# Fitting a helical minibinder to a CZB domain

The site on this CZB domain-containing protein posed a problem of mixed chemistry. Its helices presented leucines and aromatic rings alongside lysines and glutamates, so a partner had to cover nonpolar surface without stranding charged groups away from water. The binder had 68 residues with which to do it.

Target sequence: MNRFIEGIALSAFTEAVKLDHLLFKLGVYQHLFKGEHHANLSDHQHCRLGQWYQSSAIQARYGSLRAFQALSAPHARVHQAARSALDELPGNNHRALLQAVNDMEGSSQEVNRLLRELAHQVR

Starting binder sequence: MSKLEKFIKKKRYERAARYEKYIAAEIRKIVERNKETGKGIYEELDKAVVRILLPEFFELLKEEAELQ

Every structure and outcome here was predicted computationally, and none was tested at the bench. The starting binder could not be placed on the target with confidence. Each design was made from the best one so far, its parent, and judged against it. All mutations were in the binder.

## Design 1: Y42→H and L60→Q

The predicted call on Y42→H with L60→Q was greatly enhanced binding. The binder now took up a well-defined position, with both new residues, on its second helix, touching the target. H42 hydrogen-bonded to the backbone of target K18 and lay against target K18 and N112. Q60 rested on target F33 and hydrogen-bonded to its backbone, something a leucine side chain cannot do. These polar contacts may have fixed the register of the helix, though neither mutation was tested alone. This design became the parent.

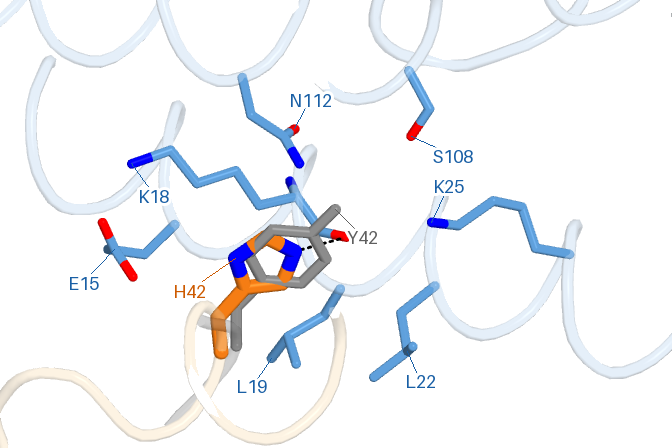
Y42→H, with the old side chain in gray, the new one in orange, and target residues including E15, K18, L19 and N112 in blue. Dashes in these pictures mark polar contacts in a single prediction; the discussion ignores those that don't recur across predictions.

## Design 2: L45→Q

For predicted binding, L45→Q was severely detrimental. In the parent, L45 on the second helix sat against target L22; with glutamine there, the binder had no reliable placement. An amide probably made a poor partner for the target leucine, which offered it no side-chain hydrogen bonds.

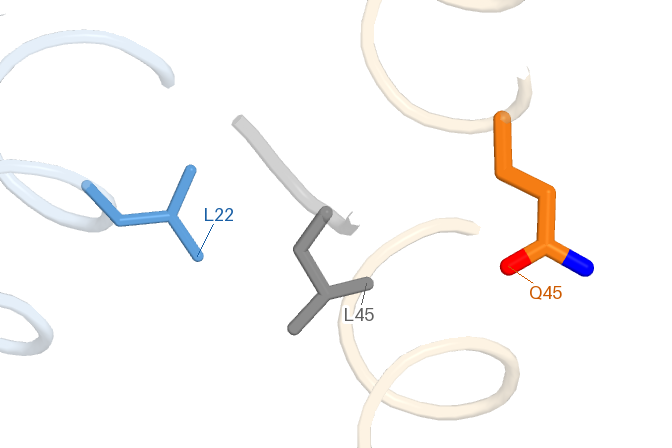
L45→Q beside target L22, with the variant laid onto the parent's pose.

## Design 3: Q60→I

The computed outcome of Q60→I for engagement of the target was a large loss. Q60 had both touched target F33 and bonded to its backbone, and the isoleucine variant gave no convincing complex. Isoleucine can supply nonpolar contact but no side-chain hydrogen bond, which suggested that the bond mattered.

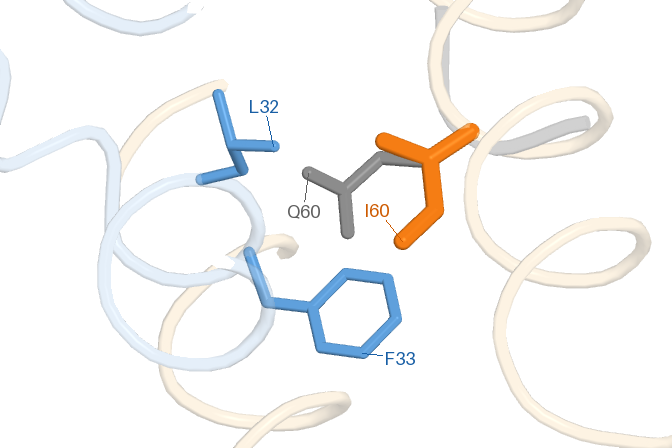
Q60→I with target L32 and F33.

## Design 4: L61→H

Model output for L61→H was badly impaired binding. L61, late in the second helix, had nestled against target H94, L97 and L98, and the variant's position was unresolved. A flat, polar imidazole was presumably a poor match for this largely aliphatic patch.

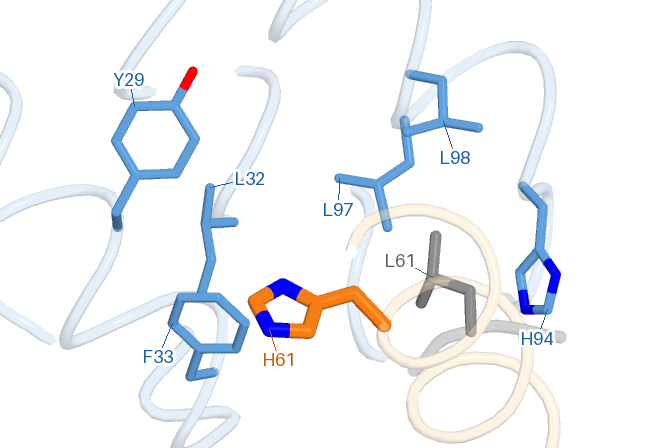
L61→H overlaid on the parent's pose, near target H94, L97 and L98.

## Design 5: E43→D and L45→M

Consider E43→D with L45→M, which hurt predicted binding badly. Binder E43 had formed a salt bridge with target R116, while L45 met target L22. Both mutations were conservative, yet no dependable complex emerged. Aspartate may have fallen short of the arginine, or flexible methionine may have fitted less snugly than leucine; the pairing left that open.

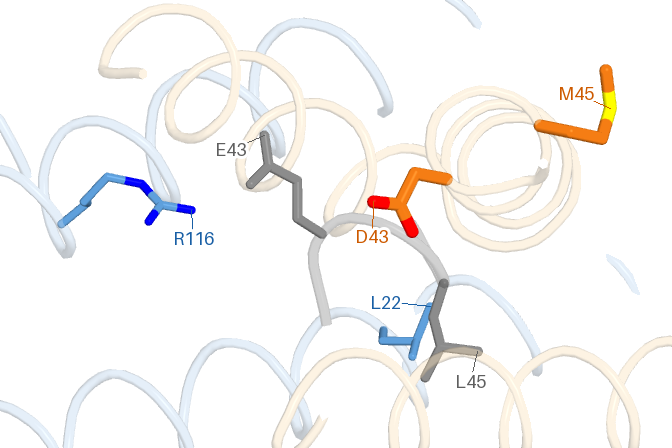
L45→M and E43→D laid onto the parent's pose, with target L22 and R116.

## Design 6: F58→V and Q60→V

For F58→V with Q60→V, the predicted call was sharply reduced binding. The parent's F58 had leaned on target L98 and its Q60 had bonded to target F33, whereas the variant could not be placed securely. The result echoed isoleucine at position 60, although two β-branched valines could also have weakened the second helix.

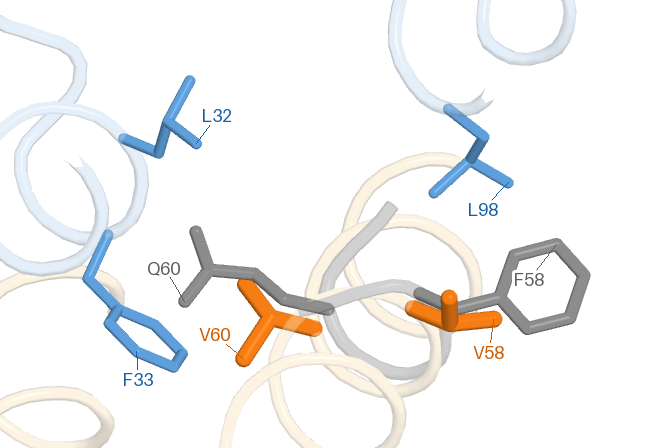
Q60→V and F58→V with target L32, F33 and L98.

## Design 7: D46→L and L53→A

For modelled binding, D46→L with L53→A was highly detrimental. Binder D46 had made a salt bridge with target K25, despite the like charge of target E105 nearby, and binder L53 had covered target Y29 and F33. The variant found no settled position. Losing either the charge pair or the nonpolar bulk in the middle of the second helix could have been responsible.

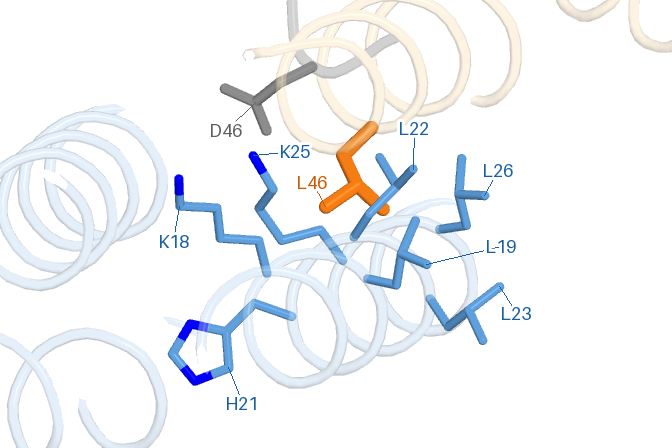
D46→L superimposed on the parent's pose, among target residues including K18, L22 and K25.

## Design 8: L54→F

The predicted outcome of L54→F for target engagement was a heavy loss. L54, midway along the second helix, had fitted against target V101, and with phenylalanine the docking became uncertain. Since the side chain stayed hydrophobic, the likelier problem was size or shape.

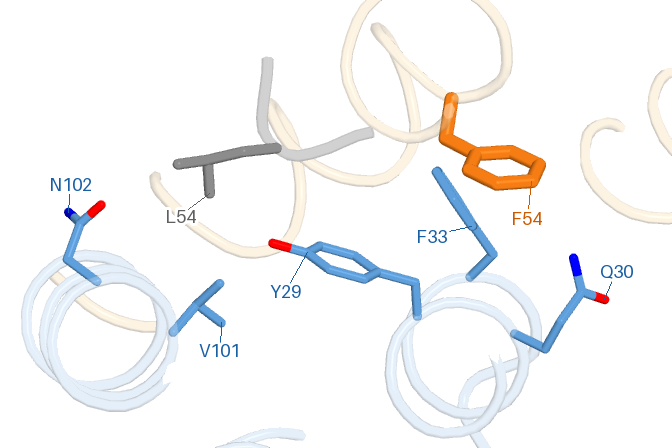
L54→F laid onto the parent's pose, with target Y29, F33, V101 and N102.

## Design 9: R15→T and F57→Q

The model returned much weaker binding for R15→T with F57→Q. R15, on the binder's first helix, had lain against target F33, while F57, on the second, reached among target L32, F33, L97 and L98. No trustworthy arrangement remained. Putting an amide into that hydrophobic cluster seemed the more costly change, but its effect was not isolated.

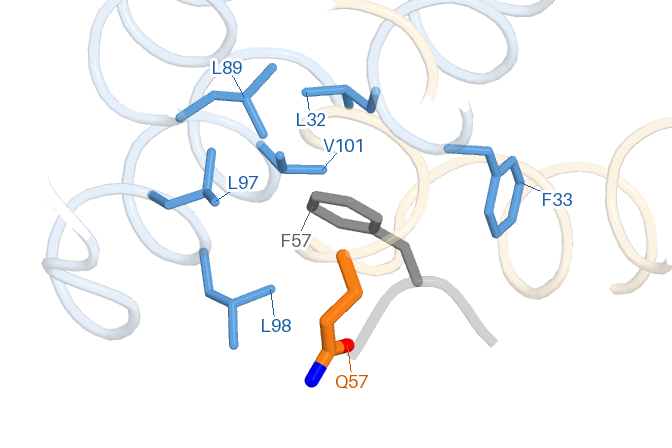
F57→Q overlaid on the parent's pose, among target L32, F33, L89, L97, L98 and V101.

## Design 10: F57→W and F58→W

Now take F57→W with F58→W, which greatly hurt predicted binding. Binder F57 had occupied the cluster around target F33 and L97, and both phenylalanines had touched target L98. With tryptophans the binder lacked a clear placement. Aromatic character alone was apparently insufficient, and adjacent indoles may have been too bulky.

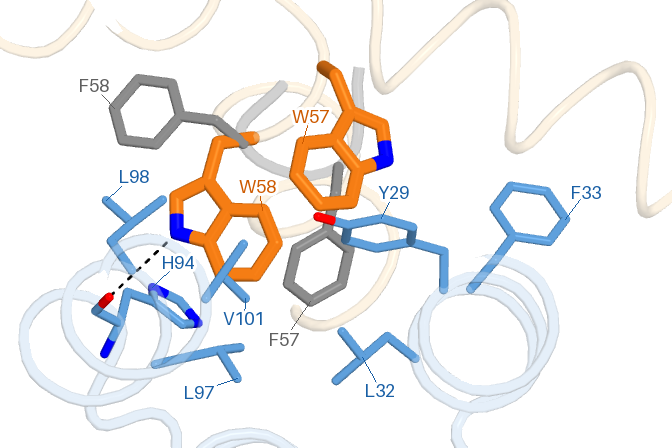
F57→W and F58→W with target residues including L32, F33, L97 and L98.

## Design 11: F58→E

The predicted call on F58→E was much stronger binding. Glutamate lay against target L98 just as phenylalanine had, so the contacts did not explain the gain. Possibly the position was partly exposed, letting the methylenes touch the leucine while the carboxylate stayed in water. This design became the parent, carrying H42, E58 and Q60.

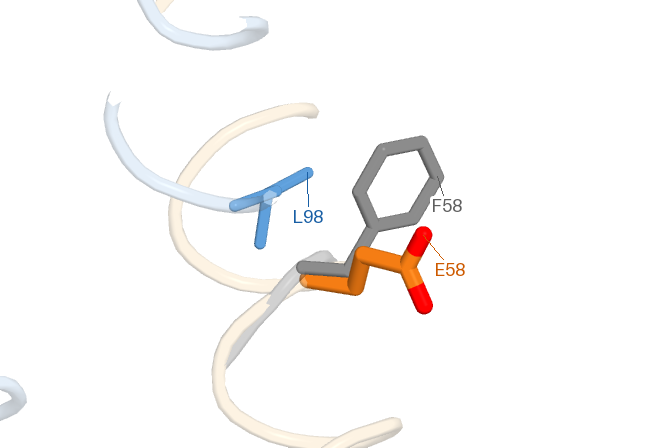
F58→E beside target L98.

## Design 12: E56→Y and A65→V

For computed binding, E56→Y with A65→V was strongly detrimental. Locally, little changed on the second helix: residue 56 still met target F33, and residue 65 still only grazed target H94. Elsewhere, binder A16 lost its backbone hydrogen bond to target Q30, and binder L54 lost contact with target Y29. One or both larger side chains may have nudged the helices out of their seating.

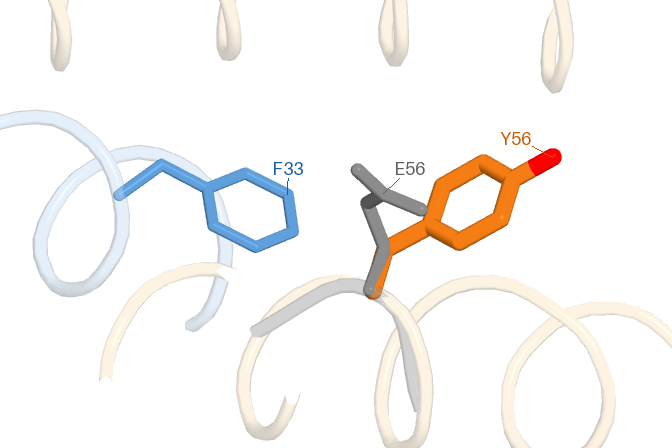
E56→Y beside target F33.

## Design 13: I27→F and H42→L

The modelled outcome of I27→F with H42→L for target engagement was an improvement. On the first helix, I27 had only brushed target L26, whereas F27 lay against both L22 and L26 of the target. H42, which in this parent hydrogen-bonded to target E15 and touched target K18 and L19, gave way to a leucine contacting target E15 and L19. Binder F57 also gained contact with target L89.

Broader nonpolar coverage plausibly outweighed the lost hydrogen bond, though the credit could not be divided between the mutations. Both were carried forward in the new parent.

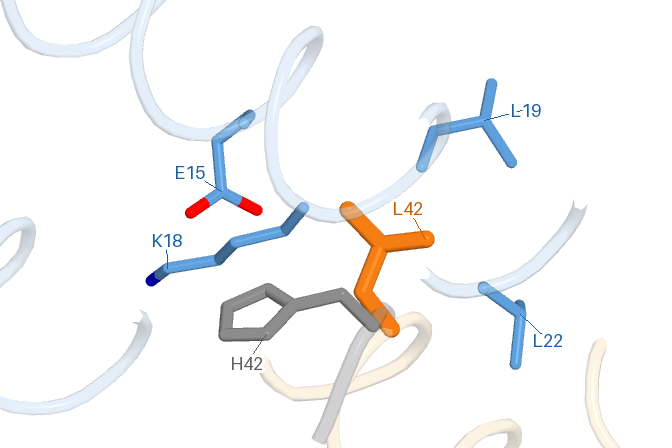
H42→L with target E15, K18, L19 and L22.

## Design 14: Y19→L and L45→Q

Model output for Y19→L with L45→Q was severely impaired binding. The binder sat differently on the target. Y19, on its first helix, had skimmed target F33, but the new leucine met target L26. Residue 45 lost target L22 and found no stable partner. Given design 2, the glutamine was the likelier cause.

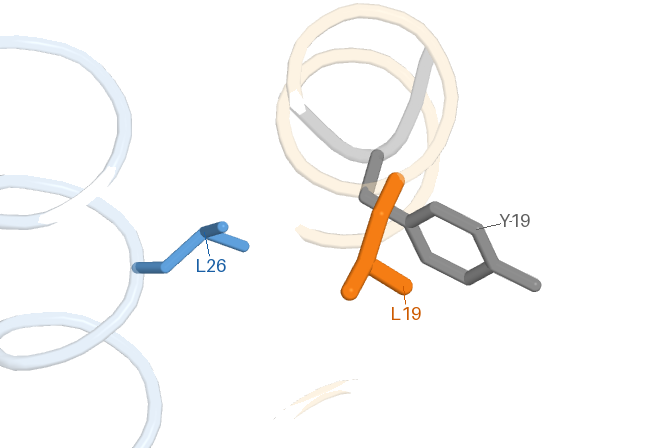
Y19→L near target L26, with the parent laid onto the new pose.

## Design 15: E56→D and L61→Y

Turn to E56→D with L61→Y, which hurt predicted binding a great deal. The binder moved: residue 56 left target F33 and made no lasting contact, while residue 61 exchanged target H94, L97 and L98 for target L23. As with histidine, a polar ring may have suited position 61 poorly, although the shorter acid could have contributed.

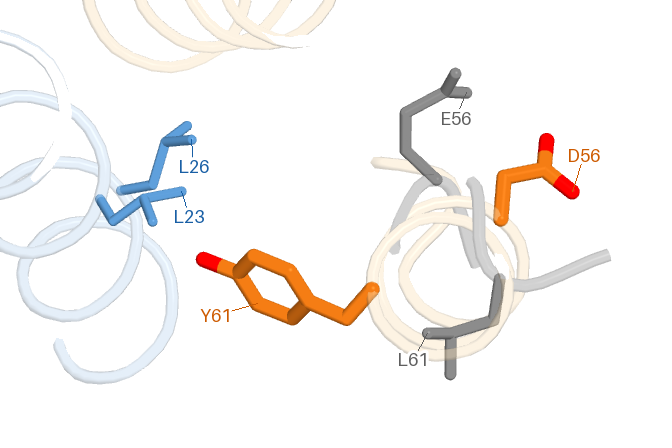
L61→Y and E56→D with target L23 and L26, the parent laid onto the new pose.

## Design 16: L45→S and V50→Y

For L45→S with V50→Y, the prediction was greatly reduced binding. Serine made no consistent contact where leucine had met target L22. V50, on the second helix, had adjoined target E105, but in the rearranged complex Y50 hydrogen-bonded to target Q30 and lay against target Q30, F33 and K34. Those new contacts belonged to a different docking and evidently did not repay what was lost.

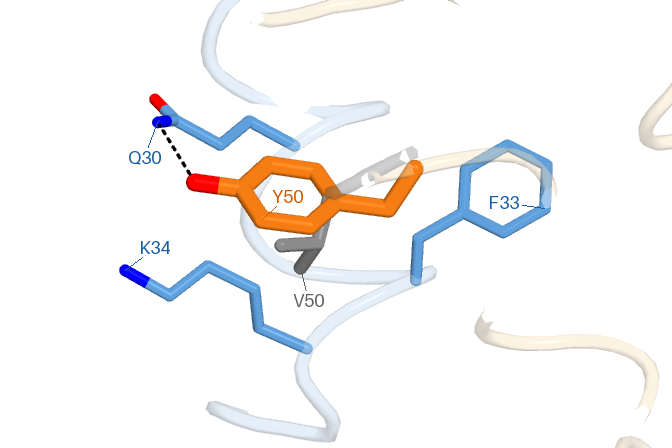
V50→Y with target Q30, F33 and K34, the parent superimposed on the new pose.

## Design 17: L45→Q

For predicted binding, L45→Q alone was very detrimental in this parent too. The contact with target L22 disappeared, glutamine held on to nothing in its place, and the binder shifted. The mutations accepted since design 2 had not made L45 dispensable, and this change was sufficient to produce a loss like that of design 14.

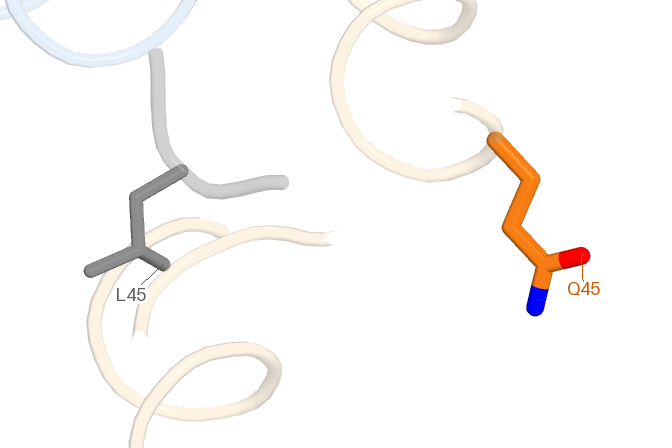
L45→Q with the parent laid onto the new pose and no target residue near enough to draw.

## Design 18: I23→V and L61→H

The computed outcome of I23→V with L61→H for target engagement was a major loss. I23, on the first helix, had rested on target L26, whereas in the altered arrangement V23 met target Y29 and F33. H61 kept no steady hold where leucine had engaged target H94, L97 and L98. Design 4 pointed to the histidine, leaving the valine's own effect unknown.

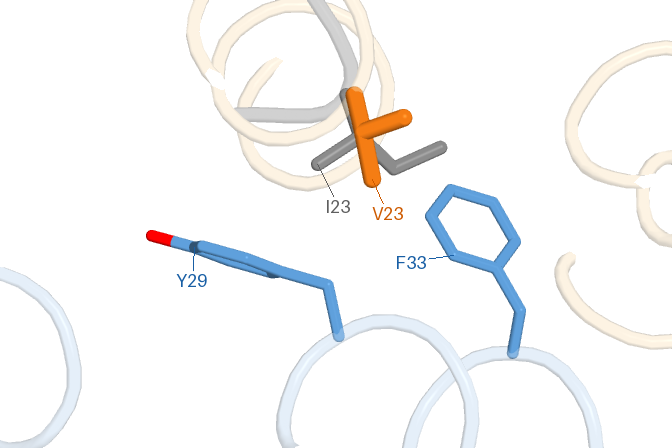
I23→V with target Y29 and F33, the parent overlaid on the new pose.

## Design 19: Y19→L

The model returned essentially unaltered binding for Y19→L. Leucine made fuller contact with target F33 than tyrosine had, while binder L54 lost its contact with target Y29. Position 19 thus appeared to accept either side chain, further implicating L45→Q in design 14. The parent was retained.

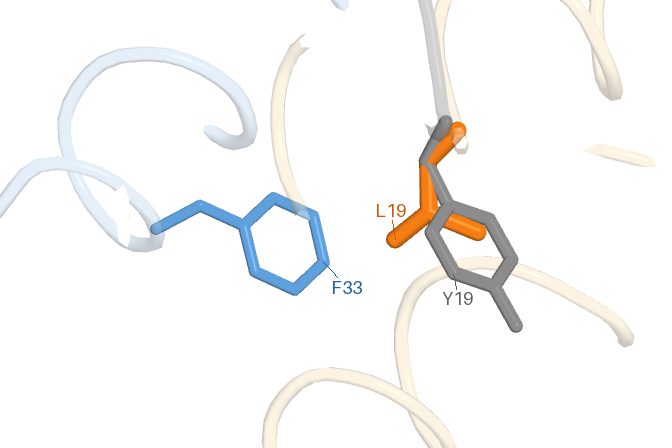
Y19→L beside target F33.

## The best design and what the target wanted

Design 13 was the best overall, with far better predicted binding than the start and a confidently modelled interface. It differed from the start by I27→F, Y42→L, F58→E and L60→Q.

Final binder sequence: MSKLEKFIKKKRYERAARYEKYIAAEFRKIVERNKETGKGILEELDKAVVRILLPEFEEQLKEEAELQ

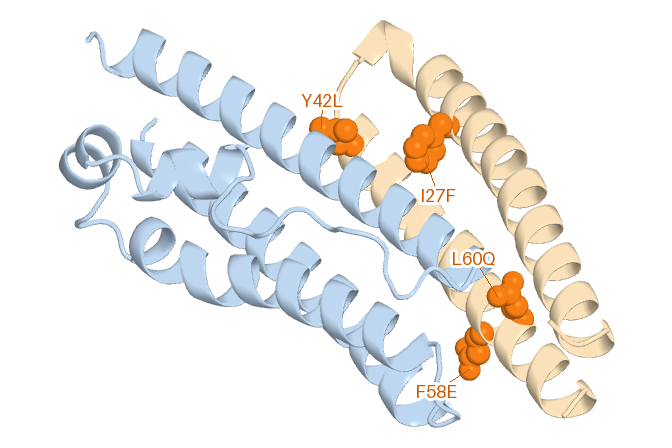
The whole final complex, with the target in pale blue, the binder in pale orange, and the side chains that differ from the start as orange spheres.

The predictions favored a closely fitted hydrophobic stripe along the binder's second helix. Single mutations made the clearest case for leucine at 45 against target L22, at 54 against target Y29 and V101, and at 61 against target H94, L97 and L98. Binder V49 and L53 continued the stripe over target L22, L26, Y29 and F33, and binder F57 sat among target L32, F33, L89, L97 and L98, though the evidence for these came from contacts or paired mutations. Binder F27 and L42, favored as a pair, extended the coverage, with F27 joining binder I23 on target L26.

Around that core, the predictions favored polar residues: glutamine at 60, bonding to the backbone of target F33, and glutamate over phenylalanine at 58. The best model also kept the salt bridge from binder D46 to target K25, and hydrogen bonds from binder Y13 and the A16 backbone to target E36 and Q30, respectively.

The changes to avoid, by these predictions, were polar side chains at binder positions 45 and 61, a bulky ring at 54, and a β-branched hydrophobe at 60. Replacing F57 or E56 was also disfavored, but only ever in combination with another mutation. Extra nonpolar bulk seemed to help only where there was uncovered surface and room to reach it.